A binder at this site must cover nonpolar side chains spread across several strands while accommodating nearby charges and the polar backbone of a loop. The target is probable plastid-lipid-associated protein 5, a chloroplast protein of Arabidopsis thaliana, and the binder is a 124-residue nanobody.

Target sequence: IQAVFSFPPRNGGAEKRKQLKHELVEAIEPLERGATASPDDQLLIDQLARKVEAVNPTKEPLKSDLINGKWELIYTTSAAILQAKKPRFLRSLTNYQCINMDTLKVQRMETWPFYNSVTGDLTPLNSKTVAVKLQVFKILGFIPVKAPDGTARGELEITYVDEELRISRGKGNLLFILKMFDPTYRIPL

Starting nanobody: QVQLVETGGGLVQPGGSLRLSCTASGFTFGDYIDNWVRQAPGKGLEWLSGISQSGSSTSYADSVKGRFTISRDNAKNTLYLQMNSLQPDDTAVYFCARIVIDIGDPIGAFDTYWGQGTQVTVSS

The predicted pose of the binder on its target:
């Protein structure tokens, strides 16, 4: 029997999550969103991401309001997003991925220099995986291009979400790691 | 080195027709959507039409539906725009543009490649 001054049990899950998230984000920081990541760096980030995923506090990510809002991309293995073949001054400064599960919309936005964006529809396949159909591209921020039917499709699995961080995975071992930027943002209709 | 080259522009009278071509070379990667975009004198860029890589699906801006038809011949790596019932306000430089999409990126990572354009002038 413990003494009268016993402390409540620590929330070991929350502290472990905080430490694992810190380790992951710190390892990402020198990698320019992944553009300079070696194969060994990519393996390390994948291992750290899997540790964070193992402590995911959200069992059904697509049913949680935490998923909604504007997320800033901090790491990816996607060559197209990284634009590593372009000179650095032509690469986007910031990439956002926005989700609204109430309207079933998704949006990706680049900022300076070109402000390209795309908006699409989501179809939930289960509690953590969505089918994605991209509908409208905006070239240079203002030229709307309507995707032909049956094009621009993919699937995204949400493997971790909390108030600060999201991890998503796509086909071909694609990895996306994002931080919450604006939880109140909603994709325009 | 990727390249898009438009041909087939010229002078045509109102009510006339013209067929533009865009030949692609050097692309060895990705899924893509091919498009026609125009710029009238003193105006911004206006998207007109898009077509899937296979050619089986198309999309059009309301301003050109029923008058313009996009198509492609994959054996020739060539994109087409058939323009009918042309009017003076169709006068513009016409560009083909290729949106290249990373197959593995479900959130729409893309790059855009442009041709140099071809002039279409519709006047009496």
């Amino acid at each position: 029997i413990q003494a009268v001054f016993s402390f409540p049990p620590r929330n070991g899950g929350a502290e472990k999550r905080k430490q694992l998230k810190h380790e992951l984000v710190e390892a990402i920081e020198p990698l320019e969103r992944g553009a300079t990541a070696s194969p060994d760096d990519q393996l390390l980030i994948d291992q750290l991401a899997r540790k964070v995923e193992a402590v995911n506090p959200t069992k059904e990510p697509l049913k949680s309001d935490l998923i909604n809002g504007k997320w800033e991309l901090i790491y990816t293995t996607s060559a197209a997003i990284l634009q590593a073949k372009k000179p650095r001054f032509l690469r986007s400064l910031t990439n956002y991925q926005c989700i609204n599960m109430d309207t079933l919309k998704v949006q990706r936005m680049e900022t300076w220099p070109f402000y390209n964006s795309v908006t699409g529809d989501l179809t939930p396949l289960n509690s953590k995986t969505v089918a994605v159909k991209l509908q409208v591209f905006k070239i240079l921020g203002f030229i709307p291009v309507k995707a032909p039917d049956g094009t621009a499709r993919g699937e995204l699995e949400i493997t971790y979400v909390d108030e600060e961080l999201r991890i998503s995975r796509g086909k071909g071992n694609l990895l996306f790691i994002l931080k919450m930027f604006d939880p109140t943002y909603r994709i325009p209709l | 080195q990727v390249q898009l080259v438009e041909t087939g522009g010229g002078l045509v009278q109102p009510g006339g027709s013209l067929r533009l071509s865009c030949t692609a070379s050097g692309f060895t990667f990705g899924d893509y959507i091919d498009n026609w975009v125009r710029q009238a004198p003193g105006k911004g860029l206006e998207w007109l039409s898009g077509i899937s890589q296979s050619g089986s699906s198309t999309s059009y801006a309301d301003s050109v539906k029923g008058r313009f038809t996009i198509s492609r011949d994959n054996a020739k790596n060539t994109l087409y725009l058939q323009m009918n019932s042309l009017q003076p306000d169709d006068t513009a430089v016409y560009f083909c543009a290729r949106i290249v999409i990373d197959i593995g990126d479900p959130i729409g990572a893309f790059d855009t490649y442009w041709g140099q354009g071809t002039q279409v002038t519709v006047s009496s």

All structures and outcomes described here are computational predictions, untested by experiment. Numbering is sequential along each chain and follows no antibody scheme. Target residues are labelled as such, and all others belong to the binder. Each mutant is made from, and compared with, the best design so far, called the baseline.

The first mutant carries T28→D and D31→Y in CDR1, where neither original residue has a steady partner on the target. It is expected to bind about as well as the starting design, which remains the baseline. Y31 reaches target T151 and A152, while CDR3 gains some contacts and loses others, so the added surface may be offset elsewhere.

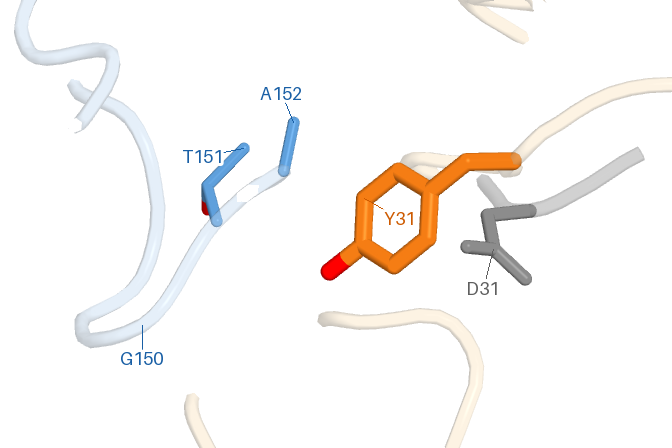
D31→Y beside target G150, T151 and A152, with the old side chain gray, the new one orange and target residues blue. These views use one predicted model apiece and draw its polar contacts as dashes; a bond that most other predictions lack is treated as absent in the text.

The next mutant combines S52→I in CDR2 with I99→L and I107→L in CDR3. S52 only grazes target P148 and T151, I99 rests on target F137, I139 and V145, and I107 lies against target Q97, V106, R108 and L156. The result is expected to be a far stronger binder and becomes the baseline. I52 settles against target P148 and G150, and framework D62 gains a salt bridge to target K146. The leucines keep their predecessors' partners except target V145 and L156. Covering a proline ring with a nonpolar side chain is a plausible source of the gain, although no substitution is isolated.

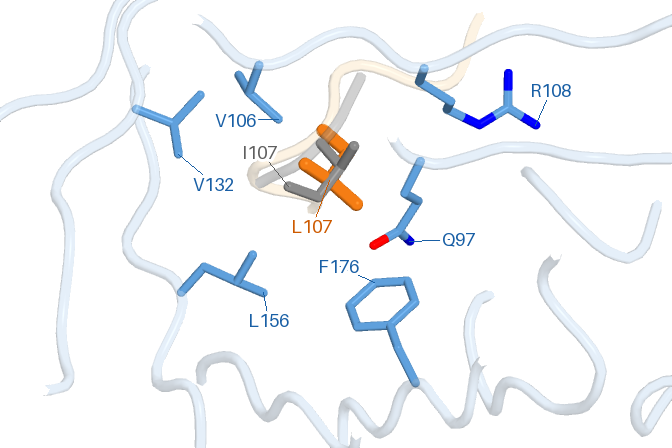
I107→L among target Q97, V106, R108, V132, L156 and F176.

D31→Y is then paired with D111→E in CDR3. In the baseline, D31 brushes target A152 and D111 forms a salt bridge with target K86. A slightly stronger binder is expected, and both substitutions are carried forward. Y31 lies against target T151 and A152 and hydrogen-bonds to the latter's backbone, E111 keeps the salt bridge, and S57 gains a hydrogen bond to the backbone of target G150. Tyrosine may suit this loop by offering both a flat surface and a polar group, but it brought no net gain earlier, and the longer acid could contribute.

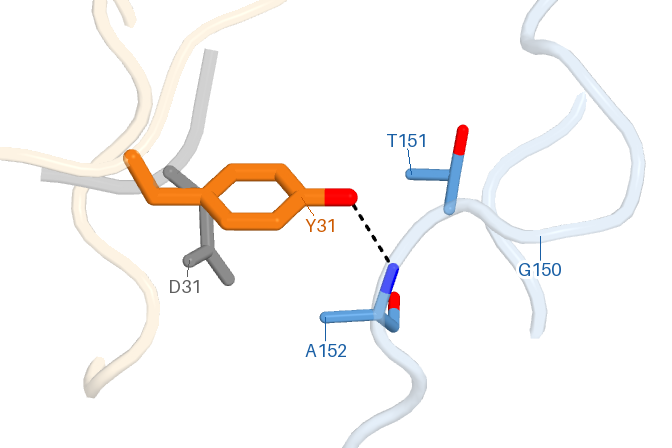
D31→Y near target G150, T151 and A152.

F29→D in CDR1, S54→E in CDR2 and G104→S in CDR3 come next. F29 and S54 make no lasting target contact, and G104 skims target L174. This mutant is expected to be a weaker binder and is set aside. The new residues add no contacts, while Y31 no longer rests on target A152 and framework W47 leaves target K146. The cost therefore appears to be indirect.

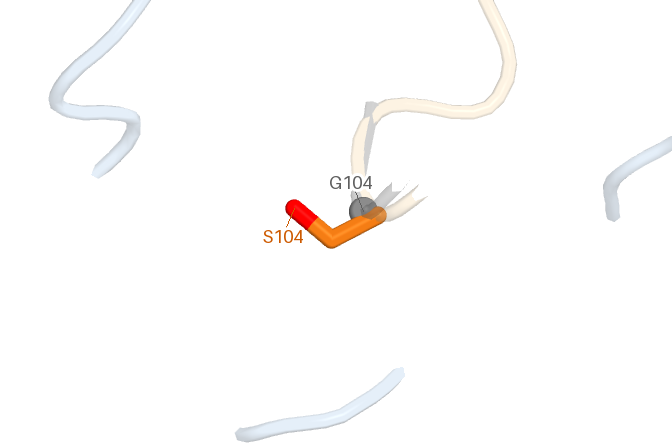
G104→S, with no target residue near enough to be drawn.

Another mutant has only S54→E and G104→S, replacing the unengaged serine and the glycine at the edge of target L174. Binding is expected to be far weaker, so the baseline stands. E54 finds no partner and S104 remains marginal, while Y31 loses both its packing and its hydrogen bond with target A152. Glycine permits backbone shapes that serine disfavors, which might matter in this version of CDR3. The contacts do not readily explain so large a loss.

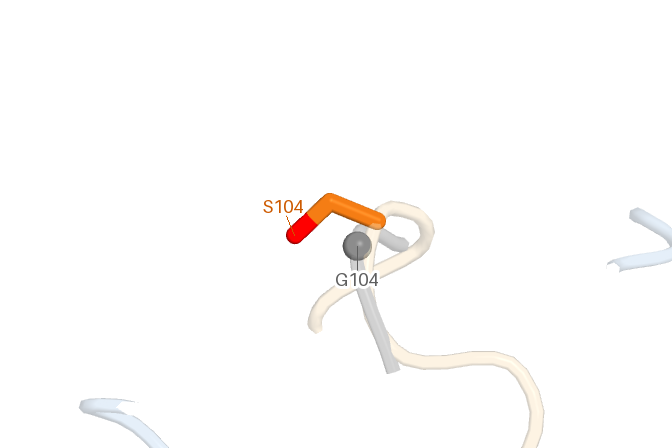
G104→S, shown without neighboring target residues.

N35→H in CDR1 is combined with D105→W in CDR3. N35 has only glancing contact with target V145, as does D105 with target S78, I81, R108, L174 and F176. The pair is expected to give a far weaker binder and is not kept. W105 rests on target A80 and L174, and H35 grazes target I139 and L140, but the whole nanobody shifts, taking I33 off target F137 and Y31 off target A152. One or both larger side chains may not fit the original arrangement.

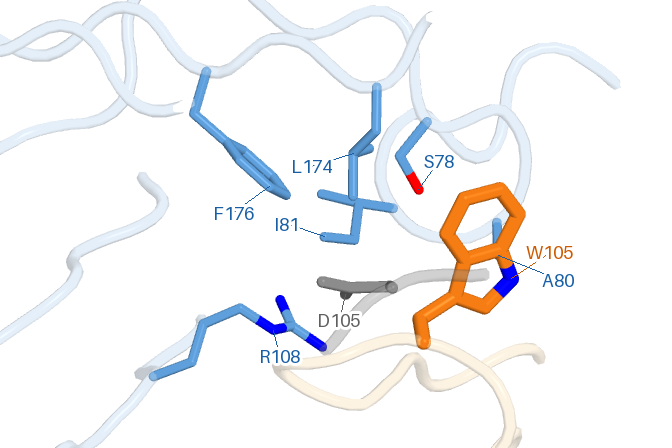
D105→W with target S78, A80, I81, R108, L174 and F176.

I52→D, L107→I and F110→Y alter three nonpolar residues. I52 covers target P148 and G150, L107 meets target Q97, V106 and R108, and F110 in CDR3 sits on target N116, V118 and F137. This mutant is expected to bind far more weakly and is discarded. In a shifted pose, D52 has no steady partner and I107 meets target Q97, V132 and L156. Y110 hydrogen-bonds to target R108 and to the backbone of target N116 and S117. Those bonds may not repay the cost of burying a hydroxyl, and aspartate is probably a poor cover for proline, but the effects cannot be separated.

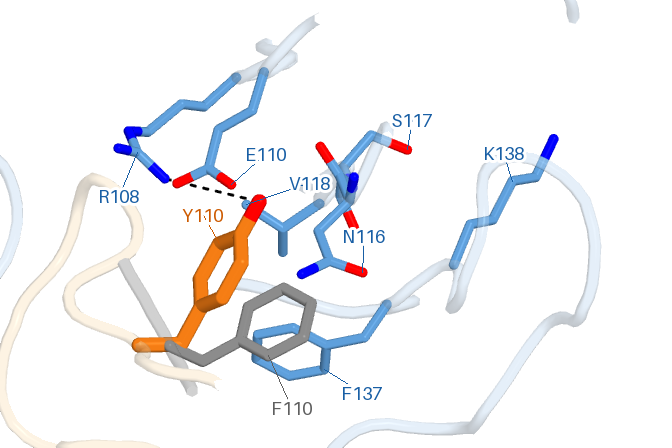
F110→Y with target R108, E110, N116, S117, V118, F137 and K138.

T28→D and S54→E are next joined by I103→A in CDR3. Of the old residues, only I103 reaches the target, lightly touching its A152. The combination is expected to be a stronger binder and becomes the baseline. None of the new residues makes steady contact, and the only gain is between L107 and target F176, so the contacts explain little. Trimming an exposed isoleucine might let CDR3 settle, or the added acids might complement the site's basic residues at a distance.

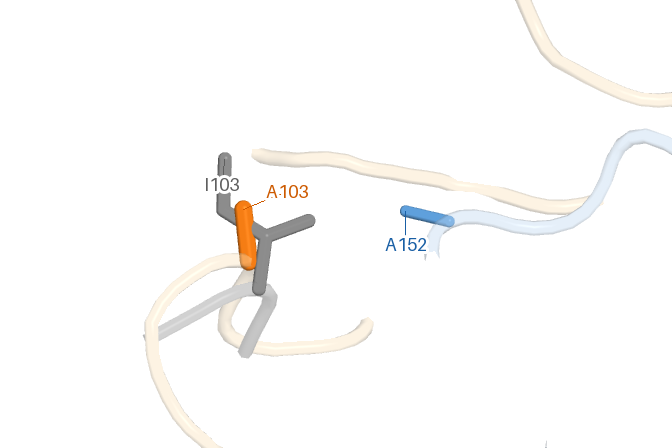
I103→A beside target A152.

Y31→D, I52→S and L107→I restore three starting residues. In the baseline, Y31 engages target T151 and A152, I52 covers target P148 and G150, and L107 meets target Q97, R108 and F176. A weaker binder is expected, and the reversions are dropped. D31 has no steady partner, S52 only skims the target loop, and I107 trades target F176 for target L156. Reduced coverage of that loop is a likely cause.

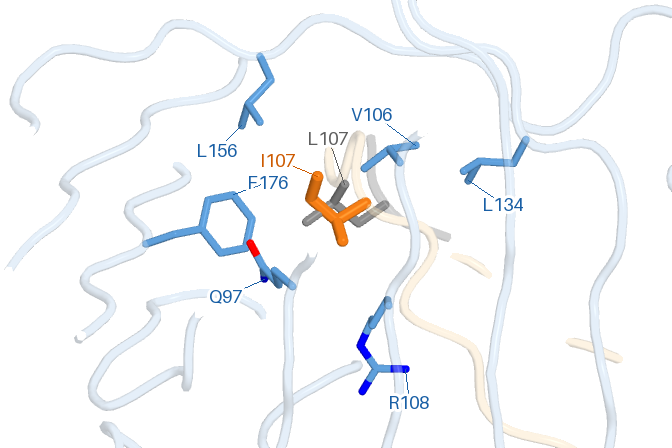
L107→I among target Q97, V106, R108, L134, L156 and F176.

Within CDR3, I101→L, A109→G and F110→Y are made together. I101 touches target F137, A109 sits against target A80, I81 and R108, and F110 contacts target N116, V118, F137 and I139. The mutant is expected to bind more weakly, leaving the baseline in place. L101 keeps target F137, but G109 scarcely reaches alanine's partners. Y110 hydrogen-bonds to the backbone of target S117 and K138 while leaving target V118 and I139. The lost methyl group, a more flexible loop or the added hydroxyl could each be responsible.

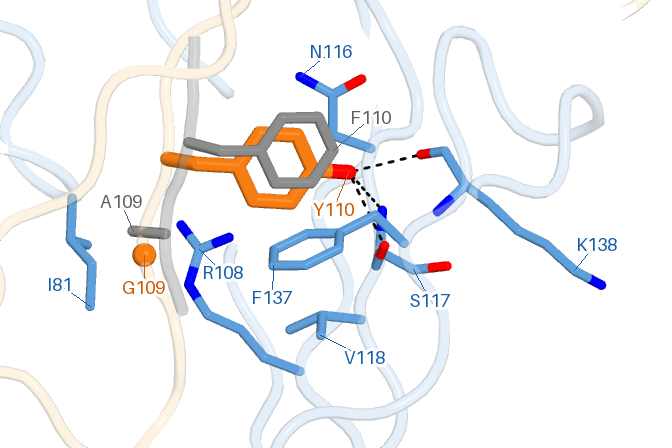
F110→Y and A109→G with target I81, R108, N116, S117, V118, F137 and K138.

Y31→L is tried with T58→F and S59→I in CDR2. Y31 lies on target T151 and A152, and T58 grazes target P148. S59 touches target K146 and P148 and hydrogen-bonds to the lysine's backbone. The expectation is a far weaker binder, and none of the substitutions is retained. The nanobody cannot be placed reliably on the target, so its new contacts are unknown. Removing the hydroxyls at 31 and 59 while adding bulk to CDR2 may disrupt the fit along the target loop.

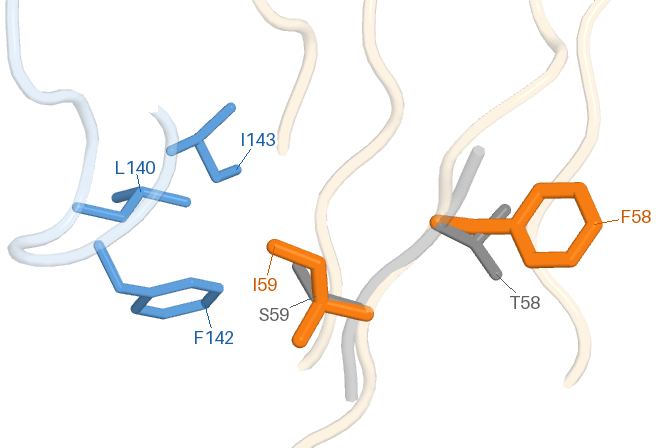
S59→I and T58→F with target L140, F142 and I143, the baseline binder being superimposed on the mutant.

Y31→D returns alongside E111→D and T112→V in CDR3. Beforehand, Y31 engages target T151 and A152, E111 pairs with target K86, and T112 rests on target I139. This mutant is expected to be a weaker binder and is not adopted. D111 and V112 preserve the contacts at their positions, whereas D31 only brushes target A152. The bonds from S57 to target G150 and from D62 to target K146 also disappear. This suggests that the tyrosine matters, without isolating it.

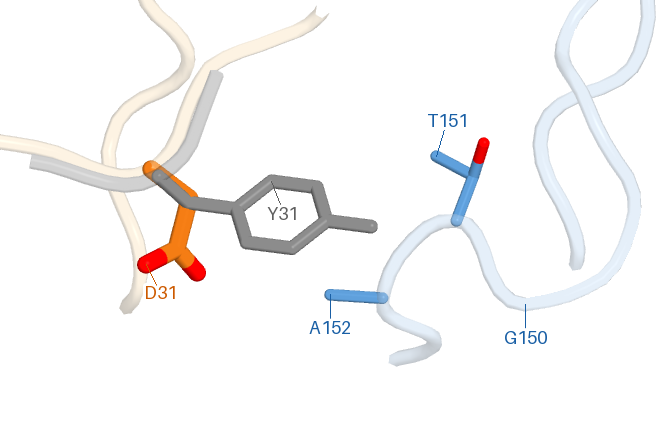
Y31→D beside target G150, T151 and A152.

I33→L in CDR1 accompanies G104→E and L107→I. I33 contacts target F137 and P148, G104 skims target L174, and L107 meets target Q97, R108 and F176. Essentially unchanged binding is expected, and the baseline is retained. L33 keeps the same partners, E104 lies at the fringe of target K171 and L174, and I107 holds target Q97 and R108. Positions 33 and 107 seem to accept either isomer. Y31 loses its hydrogen bond and D62 its salt bridge, suggesting that neither interaction is indispensable.

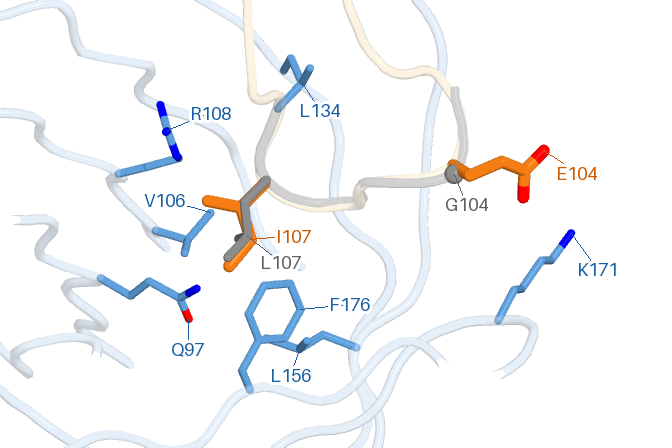
L107→I and G104→E with target Q97, V106, R108, L134, L156, K171 and F176.

F29→D and G104→S are now made on the baseline containing D28, E54 and A103. F29 has no steady partner, and G104 just reaches target L174. The mutant is expected to be a comparable binder and does not displace the baseline. D29 stays unengaged and S104 grazes target K171 and L174. Because both appeared earlier in a mutant predicted to be weaker, their effect seems to depend on context, perhaps on the size of neighboring residue 103.

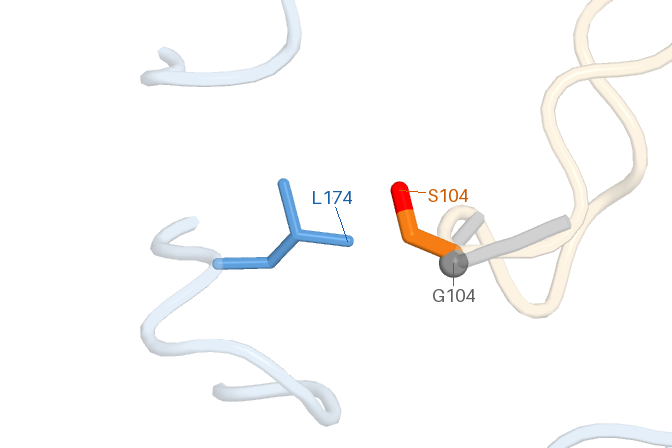
G104→S beside target L174.

Y31→D and I52→S are combined with L99→I. Y31 and I52 together cover target P148, G150, T151 and A152, while L99 rests on target F137 and I139. Weaker binding is expected, and the mutant is set aside. I99 adds target V145, but D31 loses steady contact and S52 keeps only a light touch. Both mutants that revert positions 31 and 52 together fare worse, which supports a role for covering this loop.

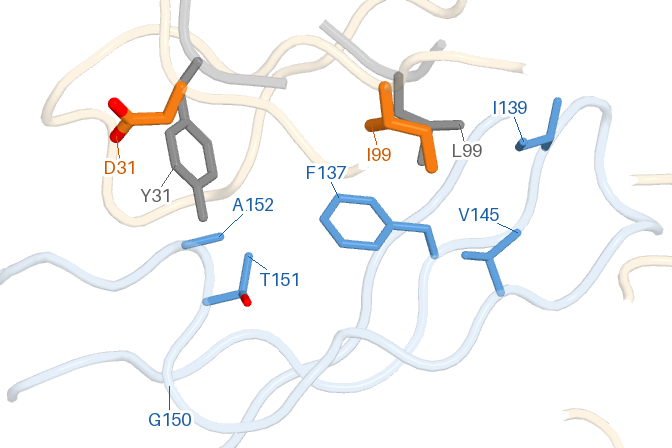
L99→I and Y31→D with target F137, I139, V145, G150, T151 and A152.

The best design overall carries T28→D, D31→Y, S52→I, S54→E, I99→L, I103→A, I107→L and D111→E. It is expected to be a far stronger binder than the starting nanobody, and its interface is modelled with confidence.

Final sequence: QVQLVETGGGLVQPGGSLRLSCTASGFDFGYYIDNWVRQAPGKGLEWLSGIIQEGSSTSYADSVKGRFTISRDNAKNTLYLQMNSLQPDDTAVYFCARLVIDAGDPLGAFETYWGQGTQVTVSS

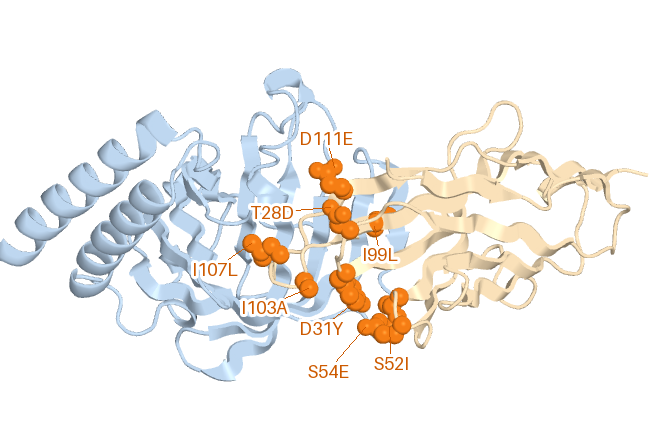
The whole final complex, with the target pale blue, the binder pale orange and side chains that differ from the start as orange spheres.

The predictions favor a binder that covers the target loop from K146 to A152, with nonpolar isoleucine at 52, tyrosine at 31, and small polar residues at 57 and 59 that hydrogen-bond to its backbone. They place aliphatic side chains at 33, 99 and 101 and phenylalanine at 110 around target F137 and I139, with framework L45, W47 and W114 extending the cover to target I143 and V145. Elsewhere in CDR3, the favored designs keep proline at 106, leucine or isoleucine at 107, alanine at 109 and an acid at 111 facing target K86. Acids at 28 and 54 and alanine at 103 are favored as a set, despite making no steady contact.

Because every mutant combines substitutions, the choices to avoid remain inferences. The predictions disfavor combinations that put a charge at 52, add bulk at 35 and 105 or at 58 and 59, or place tyrosine at 110, and they tolerate serine at 104 in only one of the backgrounds tried. In general, they favor preserving nonpolar coverage over trading it for additional hydrogen bonds.